# Fitting a Helical Minibinder to Plastocyanin

How can one small protein satisfy both a cluster of negative charges and a neighboring nonpolar surface? This site on plastocyanin, the copper protein that carries electrons in photosynthesis, presents both, mostly on loops. Carboxylates need polar partners when they give up water, while nonpolar groups need a close match in shape.

No experiment lies behind what follows: the structures and the effects on binding are all computed predictions.

The target sequence: IEVLLGGGDGSLAFVPNDFSIAKGEKIVFKNNAGFPHNVVFDEDEIPSGVDASKISMDENDLLNAAGETYEVALTEAGTYSFYCAPHQGAGMVGKVTVN

The starting minibinder, 78 residues long: SEKFRRERRRYERWKRWWEKFVKEVDSEEVRRKYEELKRLVERIRRGELSEEIRREMRELDREFWELYLKYMEEKRRQ

Predicted starting complex, target first:
């Protein structure tokens, strides 16, 4: 599944920002508009036993150009919350449910 | 409410992210803007989470990005 970082109108959002995937299905976060962006998973809102640092970009690392990607596969079932560190104050957050 | 607590945590996390930028840049302008952010977060901690505060946060986001880009432009020329 592909998730855009920034809407086509320049909005500071993940598109989609709430979706479901199968275990191990790859998520491709693609830098689209309104960059820079990153992808960080909320360590307080991911399944127990999952290491947020292993599935997140470093919060200081940024995708600066259109078309840059960050890919992750999630193997534990549950709900994962994620955000763009620089734009979380503007509401750039998302949720993925792994079945 | 749990939804309120999650939103408050998001703003706290955002403040900490910008704190790193503030410490890296020796700029009174950036420090003054960060003081505004700290004041808003403190109001949220007291339970003042409203649409007005959300609008103020979105405005601060824009203003911080203007300062960030200005700083990166300055740094690039060096």
């Amino acid at each position: 599944i592909e998730v855009l970082l920034g809407g086509g109108d320049g909005s500071l959002a993940f598109v989609p920002n709430d979706f479901s995937i199968a275990k191990g299905e790859k998520i491709v976060f693609k830098n689209n508009a309104g960059f820079p962006h990153n992808v960080v998973f909320d360590e307080d809102e991911i399944p127990s036993g999952v290491d947020a640092s292993k599935i997140s970009m470093d919060e200081n690392d940024l995708l600066n150009a259109a078309g840059e990607t960050y890919e992750v596969a999630l193997t534990e079932a549950g709900t994962y919350s994620f955000y763009c560190a620089p734009h979380q104050g503007a509401g750039m957050v998302g949720k993925v449910t792994v079945n | 409410s749990e939804k309120f607590r999650r939103e408050r945590r998001r703003y706290e996390r955002w403040k900490r992210w910008w704190e790193k930028f503030v410490k890296e840049v020796d700029s009174e302008e950036v420090r003054r803007k960060y003081e505004e952010l700290k004041r808003l977060v403190e109001r949220i901690r007291r339970g003042e989470l409203s649409e007005e505060i959300r609008r103020e946060m979105r405005e601060l986001d824009r203003e911080f990005w203007e300062l960030y880009l200005k700083y990166m432009e300055e740094k690039r020329r060096q």

Each mutant is made from, and compared with, the best design so far, called the incumbent.

## The first helix and the target loop around Gln88

The binder's Arg10 lies against target Gln88 and hydrogen-bonds to its backbone. Its Arg13 forms a salt bridge with target Asp42, and both touches and hydrogen-bonds to target Tyr83 and Gln88. Does serine in place of Arg10, with tyrosine in place of Arg13, help or harm binding?

It harms predicted binding greatly, and the incumbent stays. The mutant cannot be placed reliably on the target. Losing two positive charges near an acidic surface is a plausible cause, though neither change can be blamed alone.

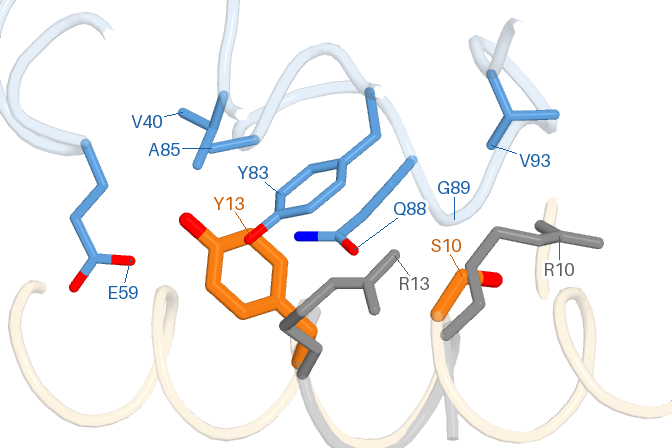
Tyrosine in place of Arg13 and serine in place of Arg10, laid onto the earlier pose near target Tyr83 and Gln88, with old side chains gray, new ones orange and target residues blue. In every panel, a dashed line is a polar contact in that particular model; the text follows the consensus of the predictions, so the two can differ.

The binder's Trp14 hydrogen-bonds to the backbone of target Pro86 and rests on target Gln88 and Gly89. Which way does glutamine in place of Trp14 shift affinity?

Downward; predicted affinity drops, so tryptophan remains. No dependable bound arrangement emerges. Glutamine can also donate a hydrogen bond, but it probably cannot replace the broad, rigid indole ring.

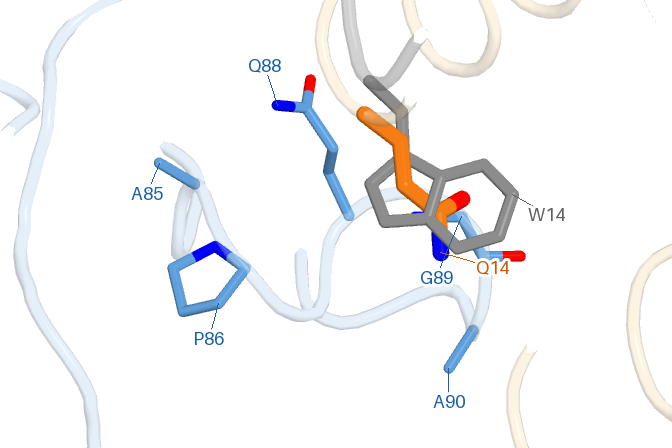
Glutamine in place of Trp14, beside target Pro86, Gln88 and Gly89.

From the binder's third helix, Met57 just grazes target Gly89. What verdict describes the binding consequence of threonine in place of Met57?

None, as computed, and methionine stays. Threonine hydrogen-bonds to the backbone of target Gly89, while binder Trp65 loses its bond to the backbone of target Pro86. The gain and loss may cancel, or both may matter little.

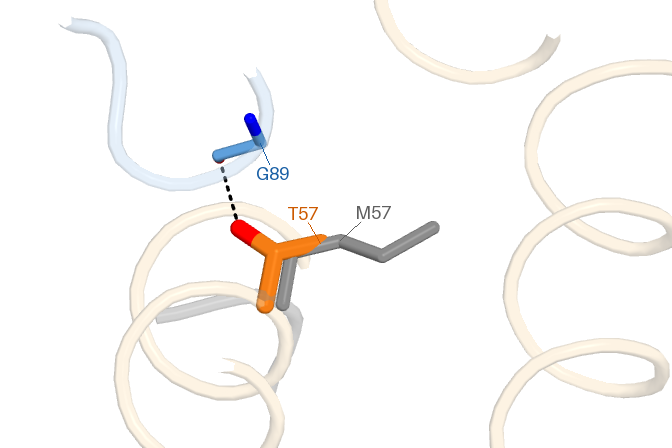
Threonine in place of Met57, beside target Gly89.

The binder's Tyr11 rests on target Gly89, and its Arg13 engages target Asp42, Tyr83 and Gln88. Does a mutant with arginine in place of Tyr11 and leucine in place of Arg13 outperform the incumbent?

No, it is predicted to underperform badly and is dropped. Its position on the target is uncertain. Net charge is preserved here, which suggests that placement matters. Both mutants lacking Arg13 fare very poorly, but each carries a second change, so the case for that arginine is circumstantial.

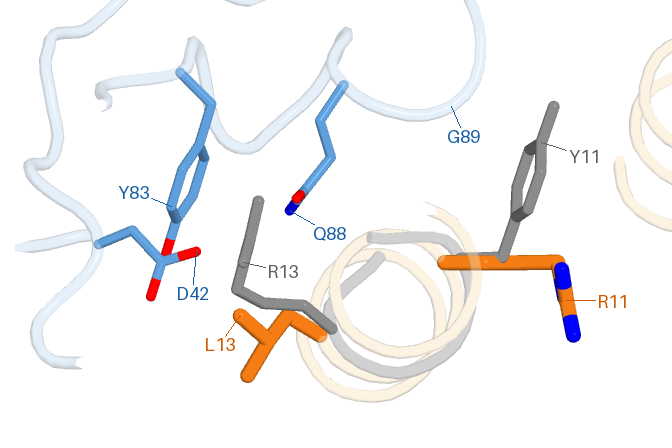
Leucine in place of Arg13 and arginine in place of Tyr11, with target Asp42, Tyr83, Gln88 and Gly89.

## Around target Ala90 and the edges of the interface

The binder's Asp61, on the third helix, sits against target Ala90. Does alanine in place of Asp61 make a stronger or weaker binder?

Stronger, by prediction, and this mutant becomes the incumbent. Alanine keeps the contact with target Ala90, although binder Trp65 loses its hydrogen bond to the backbone of target Pro86. A small methyl group probably suits this spot because it avoids the cost of stripping water from a carboxylate.

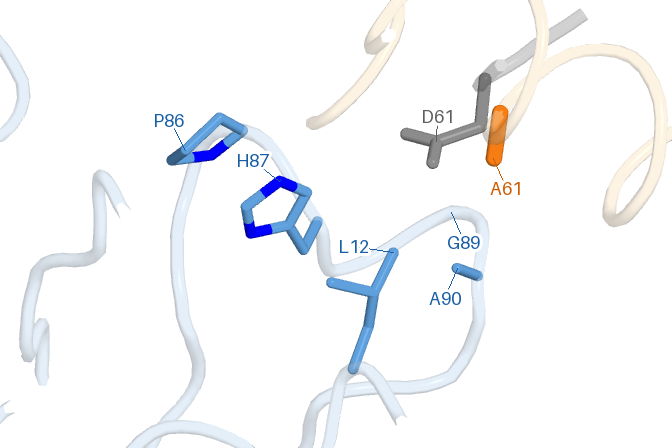
Alanine in place of Asp61, near target Leu12, His87 and Ala90.

On the first helix, binder Lys20 forms a salt bridge with target Glu59 and a hydrogen bond with target Asn60. What is the call on arginine in place of Lys20: keep, cut or indifferent?

Indifferent; modelled binding is flat, and lysine stays. Arginine leans on target Asn60 and hydrogen-bonds to it, but the salt bridge is gone. The two arrangements appear to be worth about the same.

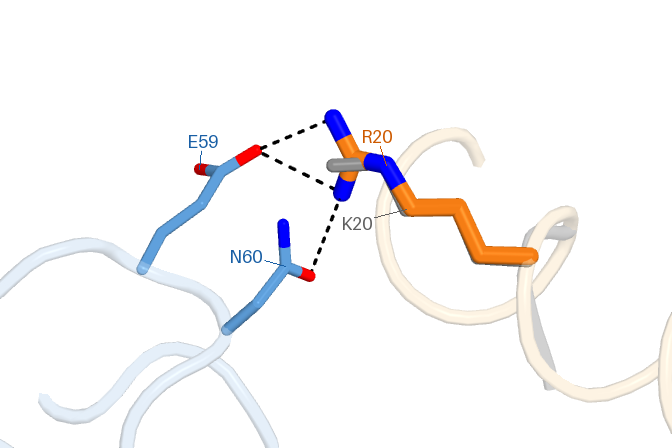
Arginine in place of Lys20, with target Glu59 and Asn60.

The binder's Phe64, on the third helix, makes no lasting contact with the target. Does leucine in place of Phe64 help or harm?

It helps predicted binding and is carried forward. Leucine makes no lasting contact either, so the contacts do not explain the gain. An effect on how the binder's own helices fit together is one possibility.

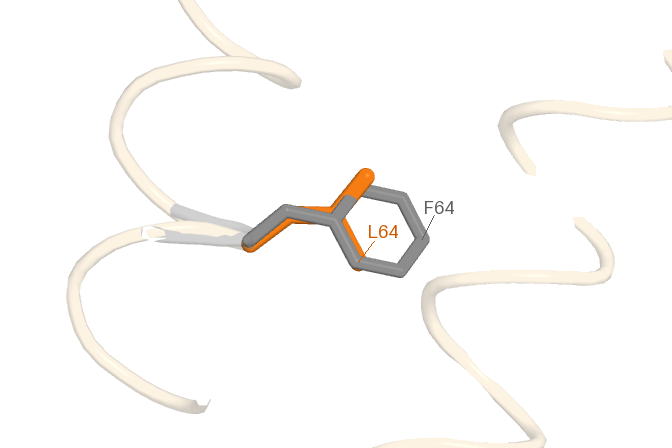
Leucine in place of Phe64, with no target residue near enough to be drawn.

The binder's Arg10 now simply lies against target Gln88, and its Arg62, on the third helix, has no regular target partner. Which way does affinity move with methionine in place of Arg10 and tyrosine in place of Arg62?

Upward; affinity is expected to rise, and both changes join the incumbent. Methionine still touches target Gln88. Tyrosine settles against target Leu12 and hydrogen-bonds to its backbone, while binder Tyr11 leaves target Gly89. The new tyrosine contact is an attractive explanation, but neither change is tested alone.

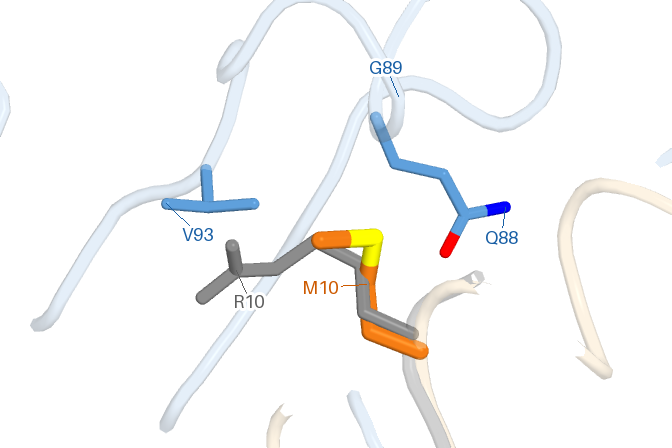
Methionine in place of Arg10, near target Gln88, Gly89 and Val93.

In this incumbent, binder Lys20 still pairs with target Glu59. What is the consequence of arginine in place of Lys20 on this background?

None is predicted, so lysine is retained. This time arginine preserves the salt bridge. Either long, positively charged side chain seems to serve.

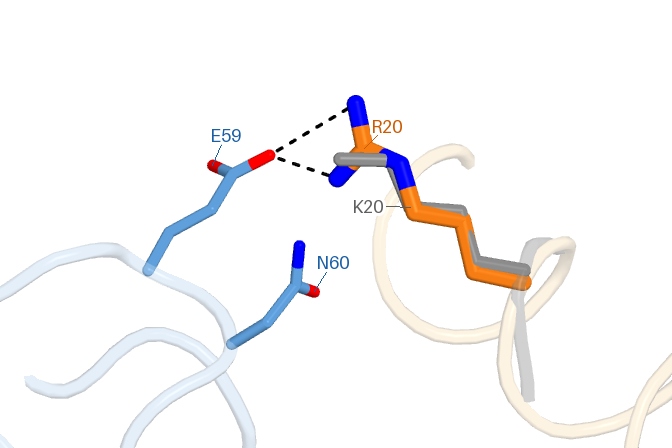
Arginine in place of Lys20, beside target Glu59 and Asn60.

The binder's Ala61 touches target Ala90. Does the mutant with isoleucine in place of Ala61 outperform the incumbent?

No, its computed binding is far worse, and alanine stays. Isoleucine meets target His87 instead, and other contacts rearrange. Binder Trp18 replaces binder Trp14 against target Pro86, binder Met57 reaches target Ala90, and binder Trp65 reaches target Leu62. The branched side chain probably forces a poorer seating. With alanine beating both aspartate and isoleucine, this position seems to need small size as well as nonpolar character.

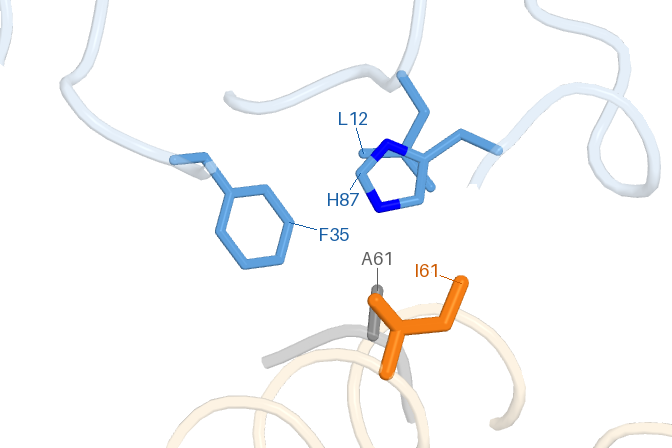
Isoleucine in place of Ala61, with the old binder laid onto the new pose, near target Leu12, Phe35 and His87.

## The third helix near target Phe35 and Pro36

The binder's Trp65 covers target Pro36, Pro86 and His87, and hydrogen-bonds to that histidine and the backbone of target Gly34. Is the mutant with leucine in place of Trp65 a stronger or weaker binder?

Stronger in the prediction, and it takes over as incumbent. Leucine gives up the hydrogen bonds and nestles against target Phe35 and Pro36. The binder's Tyr11, Trp18 and Tyr68 gain contact with target Gly89, Pro86 and Pro36 respectively, while its Arg6 stops resting on target Glu45. Removing the bulky ring may let the surrounding residues seat better.

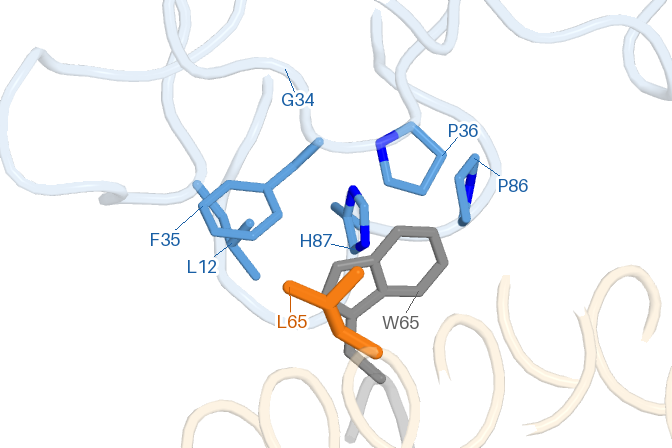
Leucine in place of Trp65, among target Gly34, Phe35, Pro36, Pro86 and His87.

One helical turn along, binder Leu69 also lies on target Phe35 and Pro36. Is alanine in place of Leu69 one to keep, one to cut, or a matter of indifference?

Cut; predicted binding worsens sharply. Alanine makes no sustained contact with the target, probably because it is too short to reach those two rings.

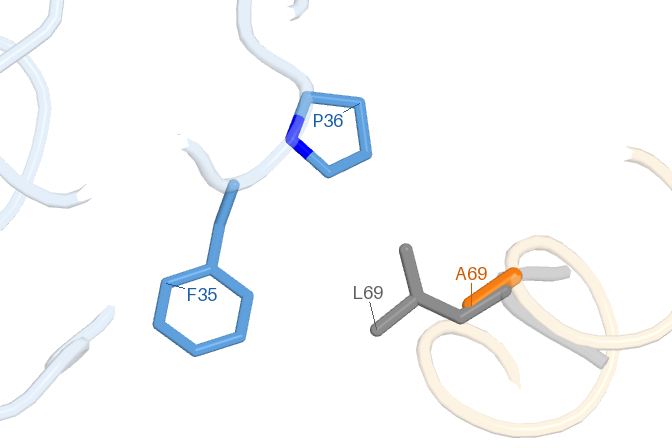
Alanine in place of Leu69, with target Phe35 and Pro36.

The binder's Leu65 touches target Phe35 and Pro36, whereas its Met72 has no consistent target contact. Does alanine in place of Leu65, with leucine in place of Met72, help or harm?

Neither, really, as modelled, and the incumbent stands. Alanine touches target Leu12 and Phe35, and the new leucine picks up target Pro36. Binder Tyr62 adds contacts with target Ser11 and Ala90, and binder Arg9 settles against target Asp44. The packing appears to be redistributed without net benefit.

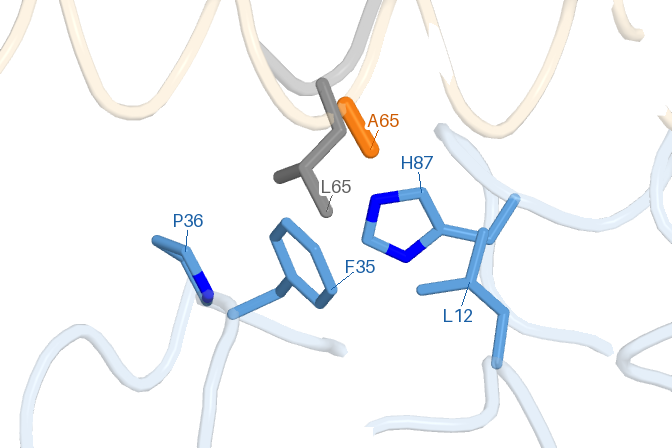
Alanine in place of Leu65 in the double mutant, near target Leu12, Phe35, Pro36 and His87.

The incumbent therefore still has Leu65 against target Phe35 and Pro36. Which way does alanine in place of Leu65 shift affinity on its own?

Neither way; predicted affinity is about unchanged, and leucine stays. Alanine retains contact with target Phe35. Binder Glu66 now touches that ring too and binder Tyr62 reaches target Ser11, while binder Trp18 loses its packing against target Pro86. The leucine at binder position 72 is apparently not needed as compensation. That alanine matches leucine also suggests the earlier gain comes mainly from removing tryptophan.

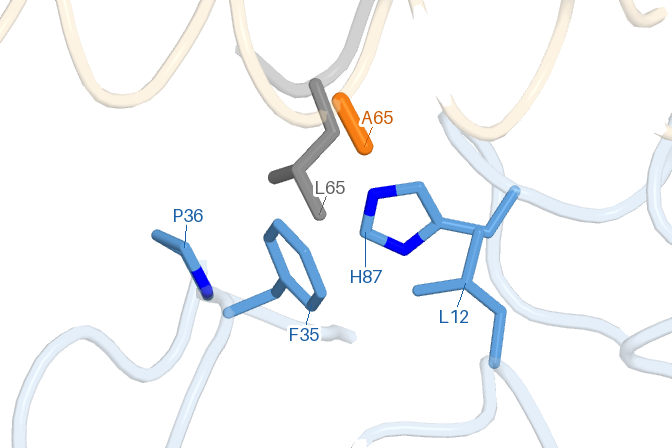
Alanine in place of Leu65 alone, near target Leu12, Phe35, Pro36 and His87.

## Target Glu59 and the periphery

On the first helix, binder Trp17 lies across target Glu59, Ala85 and Pro86, and hydrogen-bonds to the backbone of that glutamate. What verdict describes the effect of tyrosine in place of Trp17?

Decline, the prediction says, so tryptophan is kept. Tyrosine touches the same residues but lacks the backbone hydrogen bond, and binder Lys20 loses its bond to target Asn60. The indole probably positions its donor where a tyrosine hydroxyl cannot.

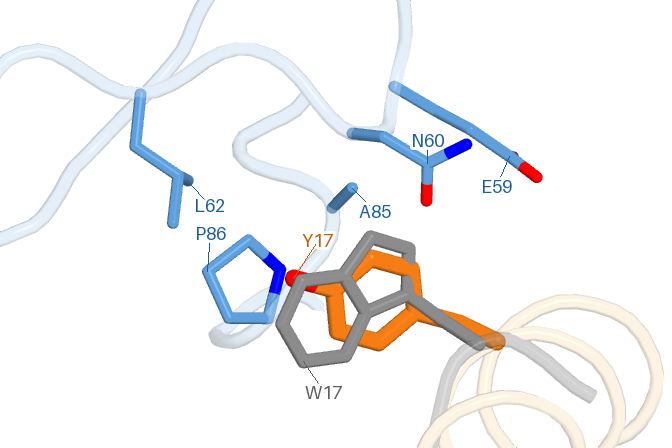
Tyrosine in place of Trp17, with target Glu59, Asn60, Ala85 and Pro86.

The binder's Arg55, on the third helix, has no persistent contact with the target. Does the mutant with glutamate in place of Arg55 outperform the incumbent?

No, they are predicted to perform alike, and arginine remains. Glutamate finds no regular partner either. Even a charge reversal seems tolerable here, presumably because it lies outside the contact surface.

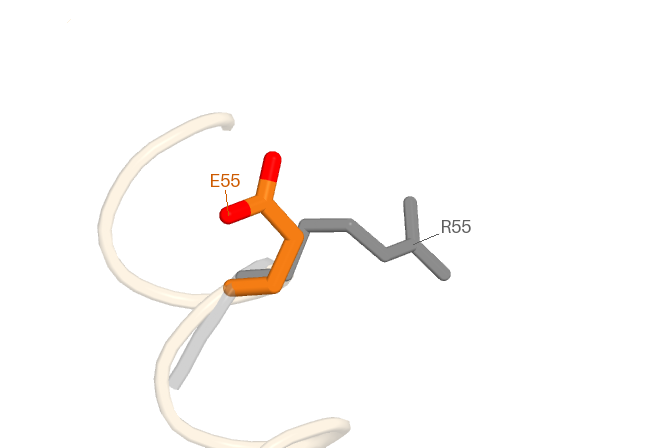
Glutamate in place of Arg55, with no target residue near enough to be drawn.

## The whole interface

The best design carries methionine in place of Arg10, alanine in place of Asp61, tyrosine in place of Arg62, and leucine in place of both Phe64 and Trp65. It is predicted to bind far better than the starting design, and its interface is modelled with confidence.

Its sequence: SEKFRRERRMYERWKRWWEKFVKEVDSEEVRRKYEELKRLVERIRRGELSEEIRREMRELAYELLELYLKYMEEKRRQ

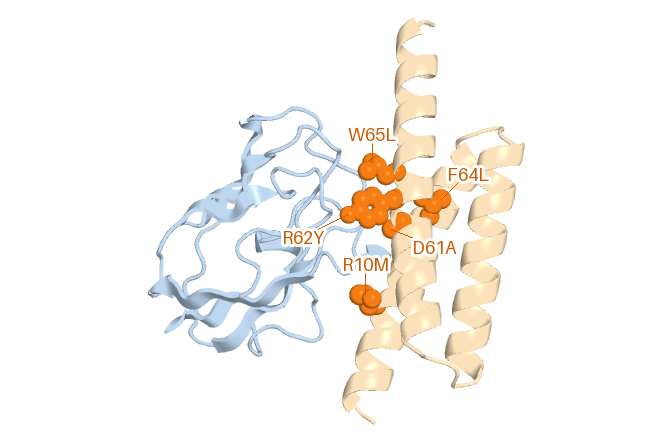
The final complex, with the target pale blue, the binder pale orange and side chains that differ from the start shown as orange spheres.

What, then, does plastocyanin want from a binder? Along the first helix, the predictions favor positive charges placed directly opposite its carboxylates. Binder Arg6, Arg9 and Arg13 meet the cluster of target Asp42, Asp44 and Glu45, although the first two are never varied and the third never alone. Lysine or arginine serves at binder position 20. Tryptophan is favored at binder positions 14 and 17, where it combines broad packing with hydrogen bonds to the target backbone. The untested binder Trp18 makes similar contacts.

Along the third helix, the predictions favor nonpolar side chains of well-matched size. That means alanine at binder position 61 against target Ala90, leucine or alanine at position 65, and the reach of leucine at position 69 for target Phe35 and Pro36. Binder Tyr62, which meets target Leu12, is favored together with binder Met10, and binder Leu64 is favored for reasons the contacts leave open.

The predictions argue against aspartate or isoleucine at binder position 61, tryptophan at 65, shortening the side chain at 69, giving up the indoles at 14 and 17 and, probably, removing the arginine at 13.